Designing an antibody against a bacterial clan AA aspartic protease

Our target is a clan AA aspartic protease from bacteria. The site we are looking at is built mostly from strands, with neighbouring loops and a little helix. The binder is an antibody Fv, numbered sequentially along each chain. None of these antibodies has been made or tested; structures and outcomes alike are computed.

Here is the target: MMEGVVNARLEPVITVSLLGSAGQTEEVDAVVDTGFNGFLTLPPMLVADLGLPVVGDGKAVLADGSEAVFDLYSVTVLWDGQPRAVETGAVGGDPLVGMALMEGHDLSIQVRDGGRVLIQAGE

And here is the starting design, our first lead: VH: QVQLVQSGAEVKKPGASVKVSCKASGYDFAEEFMHWVRQAPGQGLEWMGRILPFLGITKYAPRLQDRVTMTRDTSTSTVYMELSSLRSEDTAVYYCARIVLRLITKGDVWGQGTTVTVSS VL: DVVMTQSPLSLPVTLGQPASISCKSSQSVVDDDGTNFLNWFQQRPGQSPRRLIYKASERVSGVPDRFSGSGSGTDFTLKISRVEAEDVGVYYCMQHIHSPPTFGQGTRLEIK

A model of the two together, with the target as the first chain:
Amino acid sequence: MMEGVVNARLEPVITVSLLGSAGQTEEVDAVVDTGFNGFLTLPPMLVADLGLPVVGDGKAVLADGSEAVFDLYSVTVLWDGQPRAVETGAVGGDPLVGMALMEGHDLSIQVRDGGRVLIQAGE
Amino acid sequence: QVQLVQSGAEVKKPGASVKVSCKASGYDFAEEFMHWVRQAPGQGLEWMGRILPFLGITKYAPRLQDRVTMTRDTSTSTVYMELSSLRSEDTAVYYCARIVLRLITKGDVWGQGTTVTVSS
Amino acid sequence: DVVMTQSPLSLPVTLGQPASISCKSSQSVVDDDGTNFLNWFQQRPGQSPRRLIYKASERVSGVPDRFSGSGSGTDFTLKISRVEAEDVGVYYCMQHIHSPPTFGQGTRLEIK
Repeated sequence: MMEGVVNARLEPVITVSLLGSAGQTEEVDAVVDTGFNGFLTLPPMLVADLGLPVVGDGKAVLADGSEAVFDLYSVTVLWDGQPRAVETGAVGGDPLVGMALMEGHDLSIQVRDGGRVLIQAGE
Repeated sequence: QVQLVQSGAEVKKPGASVKVSCKASGYDFAEEFMHWVRQAPGQGLEWMGRILPFLGITKYAPRLQDRVTMTRDTSTSTVYMELSSLRSEDTAVYYCARIVLRLITKGDVWGQGTTVTVSS
Repeated sequence: DVVMTQSPLSLPVTLGQPASISCKSSQSVVDDDGTNFLNWFQQRPGQSPRRLIYKASERVSGVPDRFSGSGSGTDFTLKISRVEAEDVGVYYCMQHIHSPPTFGQGTRLEIK
């Protein structure tokens, strides 16, 4: 079971620990984003600090209908007590946790400032 | 509720070592960073280092890295900070803290502090 | 290490009046996204520190709205709009974009 909190901007936030390829470690708060189907996004500076290897590329359709190609990196996330190697994009702004990372879990959000965020393995 | 409970006050002589414990409860101890911060009498705060208990991975302040060691015991949810080759300027209150420096999710939790006095 | 310089170091204030504390860093504490990695902590007498402000201007949940932070880059300010008796203590700014994280020297706020 993982816990987080809703911040003053009404964003559901959880803390995740990340491991790089050569033993680097970082701790970040990430916004839980049910509209994001991938695993994770991290700021480019954090991707560099963790020394993450490129493992592929991806495409996204931008708001204006155009396509962007971006690199995908491999990162290890401590998720629900287990290390998981997942793909992450290098995207500016707050880190995002997407639906792919939460697969198999139930998400509960008390949508108010200071509200509880719960992510629990499903039945 | 998250709690951090530290070991009691210590009096040491110069050249000795001290090991301060910090027992955690009420959160996922292994997956969150634990920080150590000290405060000499009448002085400000100094960050000493951090540990990720999951693998025992540490990062230390450069000016302390030769004398400080942080370890953990996951079976008791306890972290330890050991400072060797003590000097009089190491006299301070030592705090453990669960804090997320980059953003904030759960509020910070600080231990009650451990006074270490180094005197001849 | 990044040096964080606070002024004033001692701040006597009449109850109910405003207070303002300056913090300057020797290097920029802003990242590529424009986020300022600057915290403000309060330490009441005999207590552990607590965080009041993160990202230079974001108030921690439960912190009274009389506390506000502002600034960017290297120059930051903590303001208390109306000082109350419970606000007595030492205030620290802290940067955490450059390793190691470093604190200012502290500003002692007292009721005169």

Trial 1. We begin with heavy-chain D28N/L55F. D28 has no stable contact, and L55 only grazes target L19. Predicted binding after D28N/L55F is far better than that of the start, so both replacements stay. N28 still finds no steady partner, while F55 rests against target L19, L78 and P83. The larger ring probably covers this hydrophobic patch more fully, though the paired change cannot isolate its contribution.

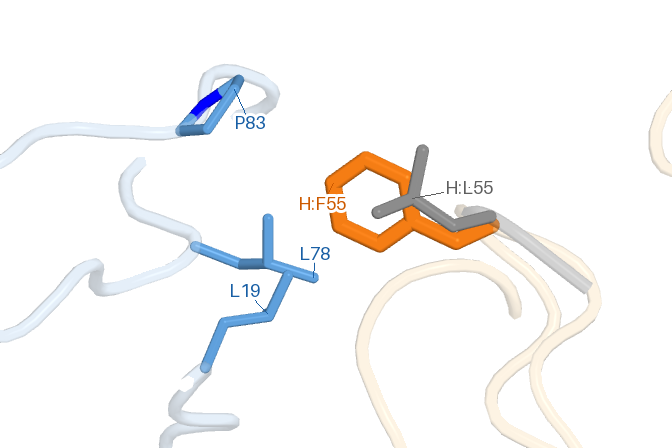
Heavy-chain L55F, with the old side chain in gray, the new one in orange, and target L19, L78 and P83 in blue. Only one of the repeated predictions is pictured each time, with dashes for its possible hydrogen bonds; only those that persist from model to model count as bonds in the text.

Trial 2. Next is heavy-chain L103V, where the leucine lies against target V28, P43 and P95. As a variant of the current lead, it is predicted to bind about equally well, and the lead stands. Valine only brushes target V28 and D29, and heavy-chain I104 loses its packing against target D29. Leucine's bulk seems to add little here.

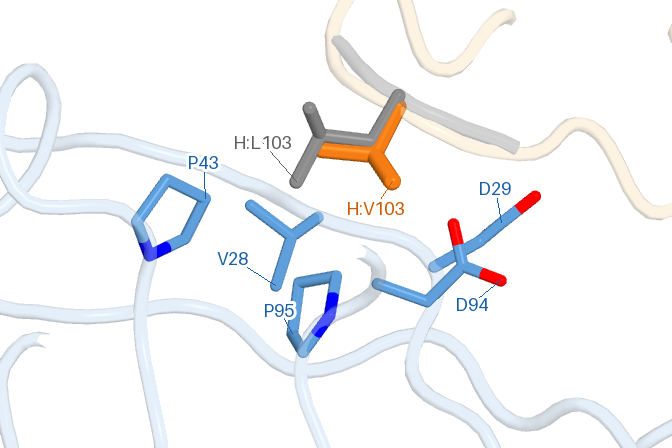
Heavy-chain L103V beside target V28, D29, P43 and P95.

Trial 3. Now we pair heavy-chain F33V with light-chain S61R. F33 lies along target T25, E26 and E27, with a backbone hydrogen bond to E27; S61 hydrogen-bonds to target D113. Against the current lead, this variant loses heavily on predicted affinity and is dropped. Its pose is too uncertain to give contacts. Losing the ring's broad surface is a plausible cause, but either replacement could be responsible.

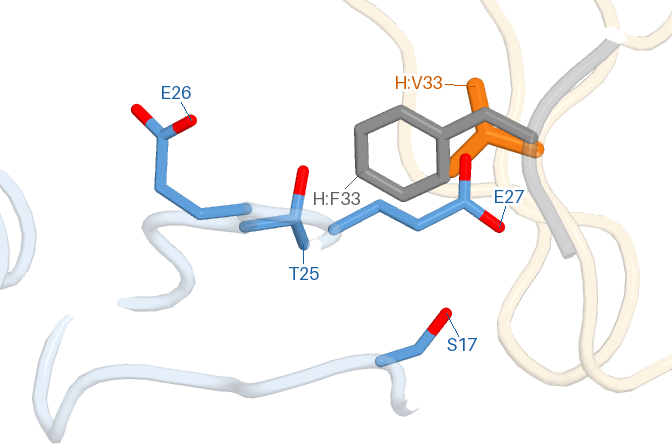
Heavy-chain F33V with target S17, T25, E26 and E27.

Trial 4. Heavy-chain E31R reverses a charge. The glutamate touches target L78 and makes backbone-mediated hydrogen bonds with target S17 and G81. Modelled binding after E31R is far worse than that of the current lead, so glutamate stays. No reliable pose emerges; perhaps the longer arginine cannot fit or keep the bond to target G81.

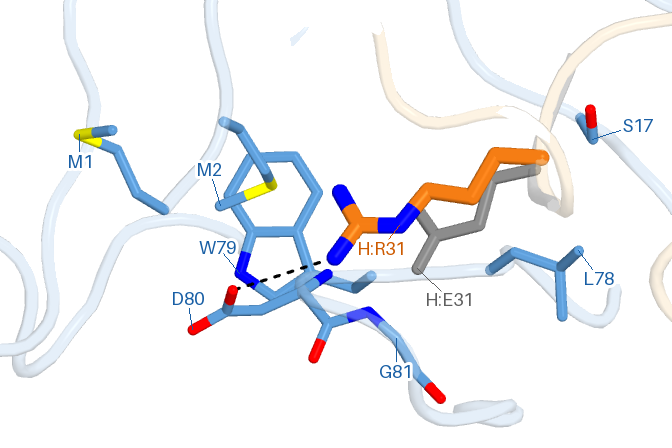
Heavy-chain E31R near target S17, L78, D80 and G81.

Trial 5. Heavy-chain V100T puts a hydroxyl where valine meets target T15, E27, V28 and D29. The variant is expected to be about as effective a binder as the current lead, which we keep. Threonine hydrogen-bonds to target E27 and D29 and still touches V28 and D29. Those bonds may only repay the cost of taking polar groups out of water.

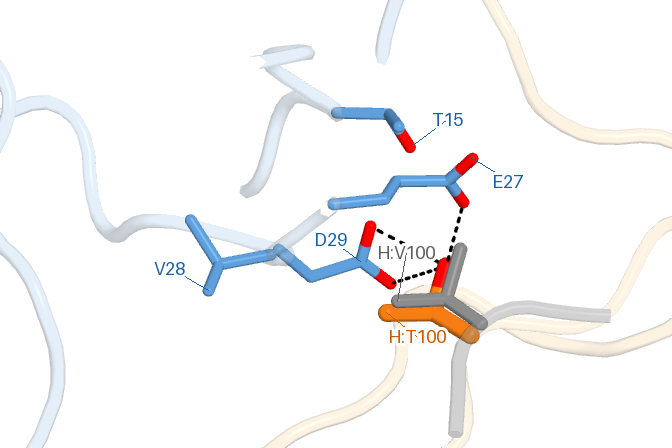
Heavy-chain V100T among target T15, E27, V28 and D29.

Trial 6. Heavy-chain F33Y adds a hydroxyl to the ring lying along target T25, E26 and E27. Against the current lead, F33Y loses by a wide margin on computed affinity and is set aside. It cannot be placed with confidence, so we can only infer that the ring's surroundings leave no room or partner for a hydroxyl.

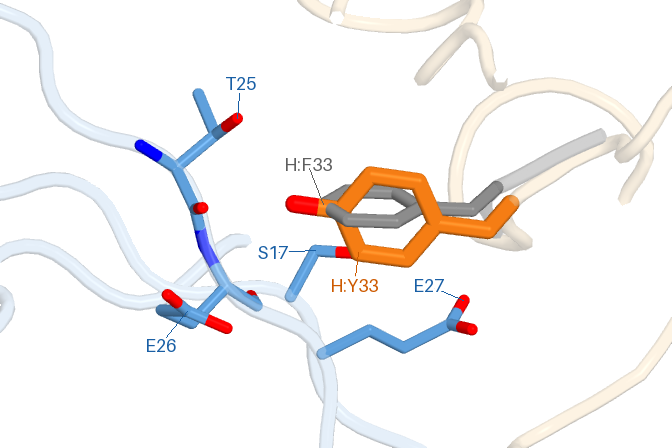
Heavy-chain F33Y, laid onto the earlier design's pose, with target S17, T25, E26 and E27.

Trial 7. Heavy-chain L52N/L103T makes two leucines polar. L52 touches target S17, T25 and L78, and L103 touches target V28, P43 and P95. Predicted binding is better than that of the current lead, and we carry both forward. N52 hydrogen-bonds to target S17 and T25, and T103 to target D29. Backbone hydrogen bonds also appear from heavy-chain R102 and I104 to target D29 and N7, respectively. Meanwhile, heavy-chain E31 loses its bond to target S17, and heavy-chain F55 leaves target L78. Small polar side chains probably suit these polar partners, but we cannot divide the credit.

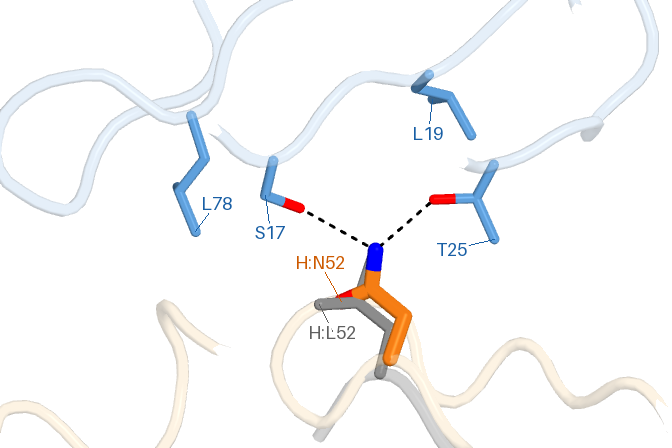
Heavy-chain L52N beside target S17, L19, T25 and L78.

Trial 8. Light-chain D33M replaces an aspartate that sits against target G92 and hydrogen-bonds to the backbone of G93. As a variant of the current lead, it is predicted to be a far weaker binder, and we drop it. There is no trustworthy pose, but methionine is a poor hydrogen-bond acceptor and probably gives up that bond.

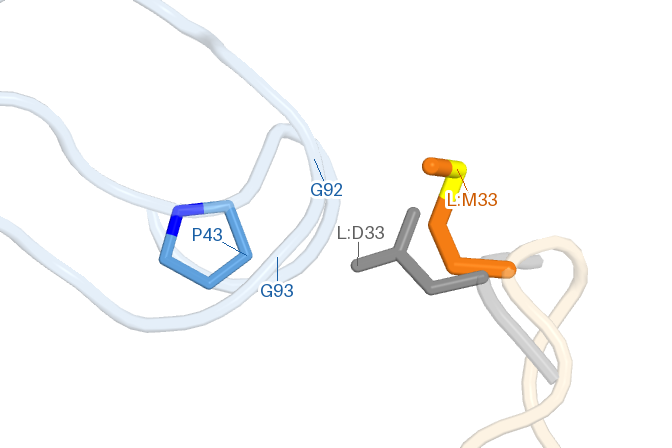
Light-chain D33M, superimposed on the earlier design's pose, with target P43, G92 and G93.

Trial 9. Light-chain D33T swaps that same aspartate, beside target G92 and G93, for a small polar residue. Against the current lead, it loses heavily on modelled affinity, so aspartate remains. Threonine only skims target G92, with no bond to G93. Heavy-chain N28 also loses a hydrogen bond to the target M1 backbone, and heavy-chain I104 its packing against target D29. Both replacements here suggest that this loop favors aspartate's particular shape and acceptor oxygens.

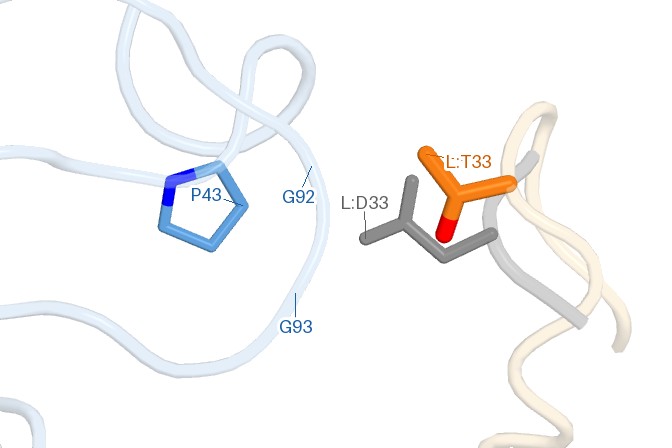
Light-chain D33T near target P43, G92 and G93.

Trial 10. Here heavy-chain V100E comes with light-chain I97L. V100 contacts target T15, E27 and V28, and I97 contacts target M45. Computed binding after these replacements is far worse than that of the current lead, and neither is kept. The pose is uncertain. Glutamate could be repelled by target E27 and D29, which tolerate neutral threonine, although I97L may contribute too.

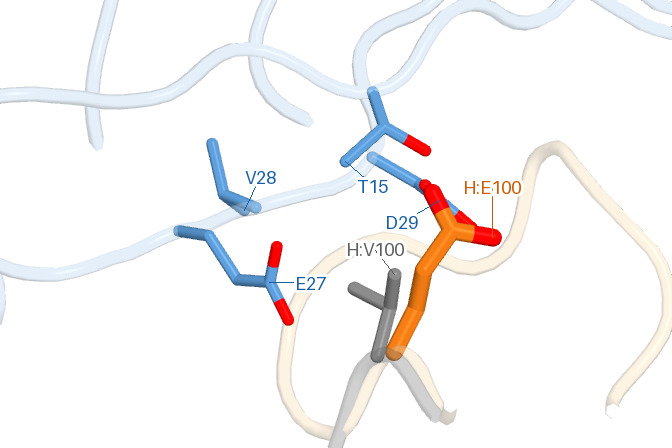
Heavy-chain V100E, placed on the earlier design's pose, with target T15, E27, V28 and D29.

Trial 11. Heavy-chain E32R reverses the charge of a residue touching target T15. As a variant of the current lead, it is predicted to be a far stronger binder, and it takes over. Arginine keeps that contact and forms a salt bridge with target E27. Light-chain S61 gains a hydrogen bond to the target A8 backbone, while heavy-chain R102 loses its backbone bond to target D29 and a salt bridge with target D49. In the starting design the glutamate sits close to target E27, so the likely benefit is repulsion turned into attraction.

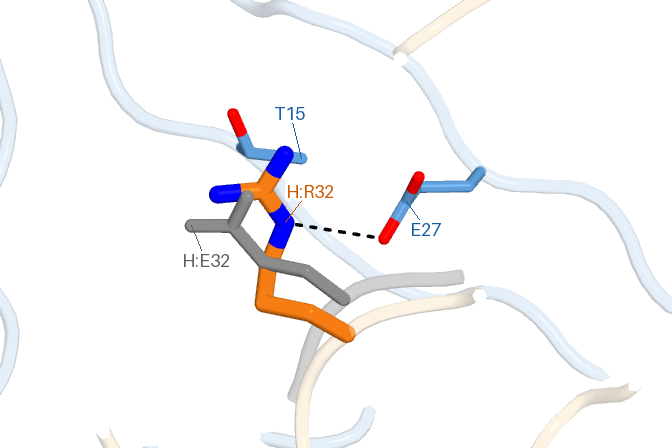
Heavy-chain E32R with target T15 and E27.

Trial 12. Heavy-chain T105S removes a methyl group from a residue resting on target V5 and V13. Against the current lead, it roughly ties on predicted affinity, and threonine stays. Serine keeps target V13, loses V5 and hydrogen-bonds to D29, which looks like an even trade.

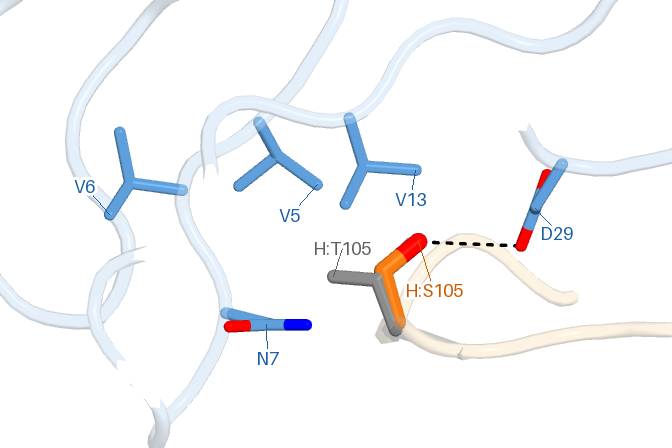
Heavy-chain T105S among target V5, N7, V13 and D29.

Trial 13. Now consider heavy-chain E31D/F54L. E31 touches target L78 and G81 and hydrogen-bonds to the G81 backbone; F54 covers target L78 and P83. Expected binding is worse than that of the current lead, so we keep neither. Each new residue retains only target L78. Both seem to lack reach, though their separate costs are unknown.

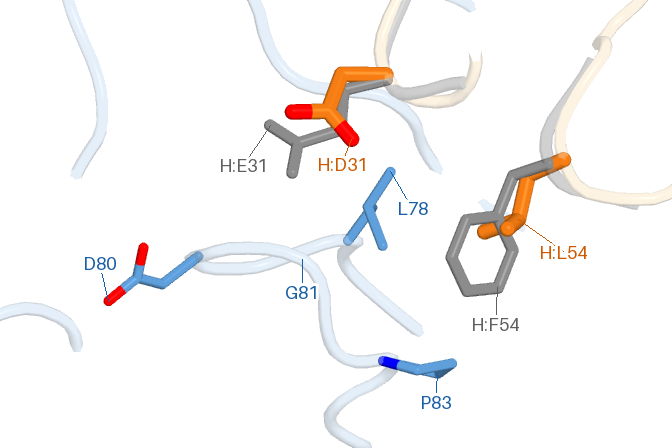
Heavy-chain E31D/F54L beside target L78, D80, G81 and P83.

Trial 14. Light-chain E58D shortens a glutamate that forms a salt bridge with target R9. The variant is modelled as about as effective a binder as the current lead, which stands. Aspartate has no lasting target contact, so that bridge apparently contributes little.

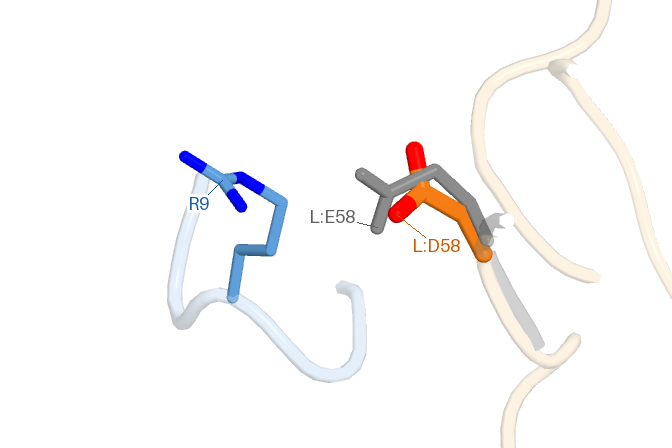
Light-chain E58D with target R9.

Trial 15. Heavy-chain R32G/F55Y changes the arginine that touches target T15 and pairs with E27, and the ring resting on target L19 and P83. Against the current lead, it loses on predicted affinity and is not kept. Glycine only grazes target E27, and tyrosine holds only target L19. Other contacts shift: heavy-chain R98 takes up a salt bridge with target E27, and target D29 gains hydrogen bonds, while target S17 and A8 lose theirs to heavy-chain N52 and light-chain S61. The compensation seems incomplete, and either replacement may carry the cost.

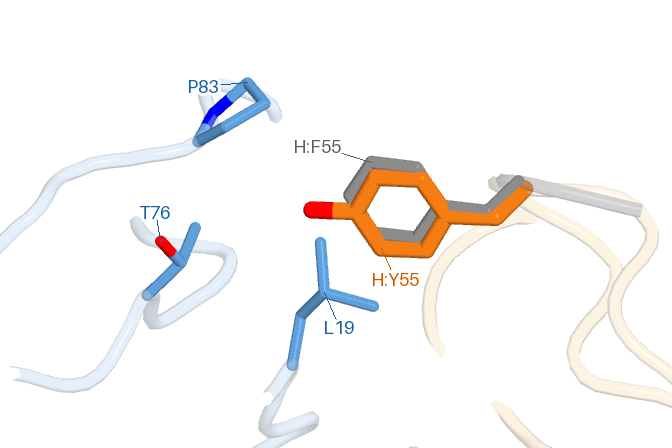
Heavy-chain F55Y near target L19, T76 and P83.

The best design overall is therefore the one from trial 11, carrying heavy-chain D28N/E32R/L52N/L55F/L103T and an unchanged light chain. Its interface is confidently modelled, and it is predicted to bind far better than the start.

Its sequence is: VH: QVQLVQSGAEVKKPGASVKVSCKASGYNFAERFMHWVRQAPGQGLEWMGRINPFFGITKYAPRLQDRVTMTRDTSTSTVYMELSSLRSEDTAVYYCARIVLRTITKGDVWGQGTTVTVSS VL: DVVMTQSPLSLPVTLGQPASISCKSSQSVVDDDGTNFLNWFQQRPGQSPRRLIYKASERVSGVPDRFSGSGSGTDFTLKISRVEAEDVGVYYCMQHIHSPPTFGQGTRLEIK

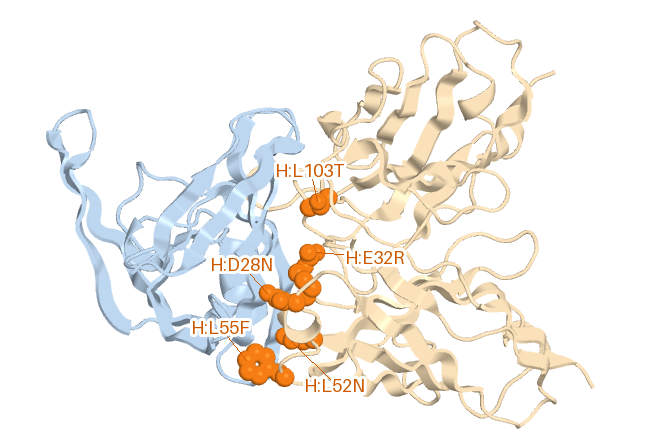
The whole final complex, with the target in pale blue, the binder in pale orange, and side chains that differ from the start as orange spheres.

So what does this target want? Along its acidic strand, the predictions favor arginine at heavy-chain 32 facing target E27, phenylalanine at heavy-chain 33, and a small neutral residue at heavy-chain 100. They favor glutamate at heavy-chain 31 and aspartate at light-chain 33, reaching the backbones of target G81 and G93. On the less direct evidence of paired replacements, they also favor phenylalanines at heavy-chain 54 and 55 over target L19, L78 and P83, and small hydrogen-bonding residues at heavy-chain 52 and 103. Heavy-chain 105 and light-chain 58 tolerate conservative trimming. The predictions argue against acidic side chains near target E27 and D29, tyrosine at heavy-chain 33, arginine at heavy-chain 31, and giving up the light-chain aspartate beside the target's glycines.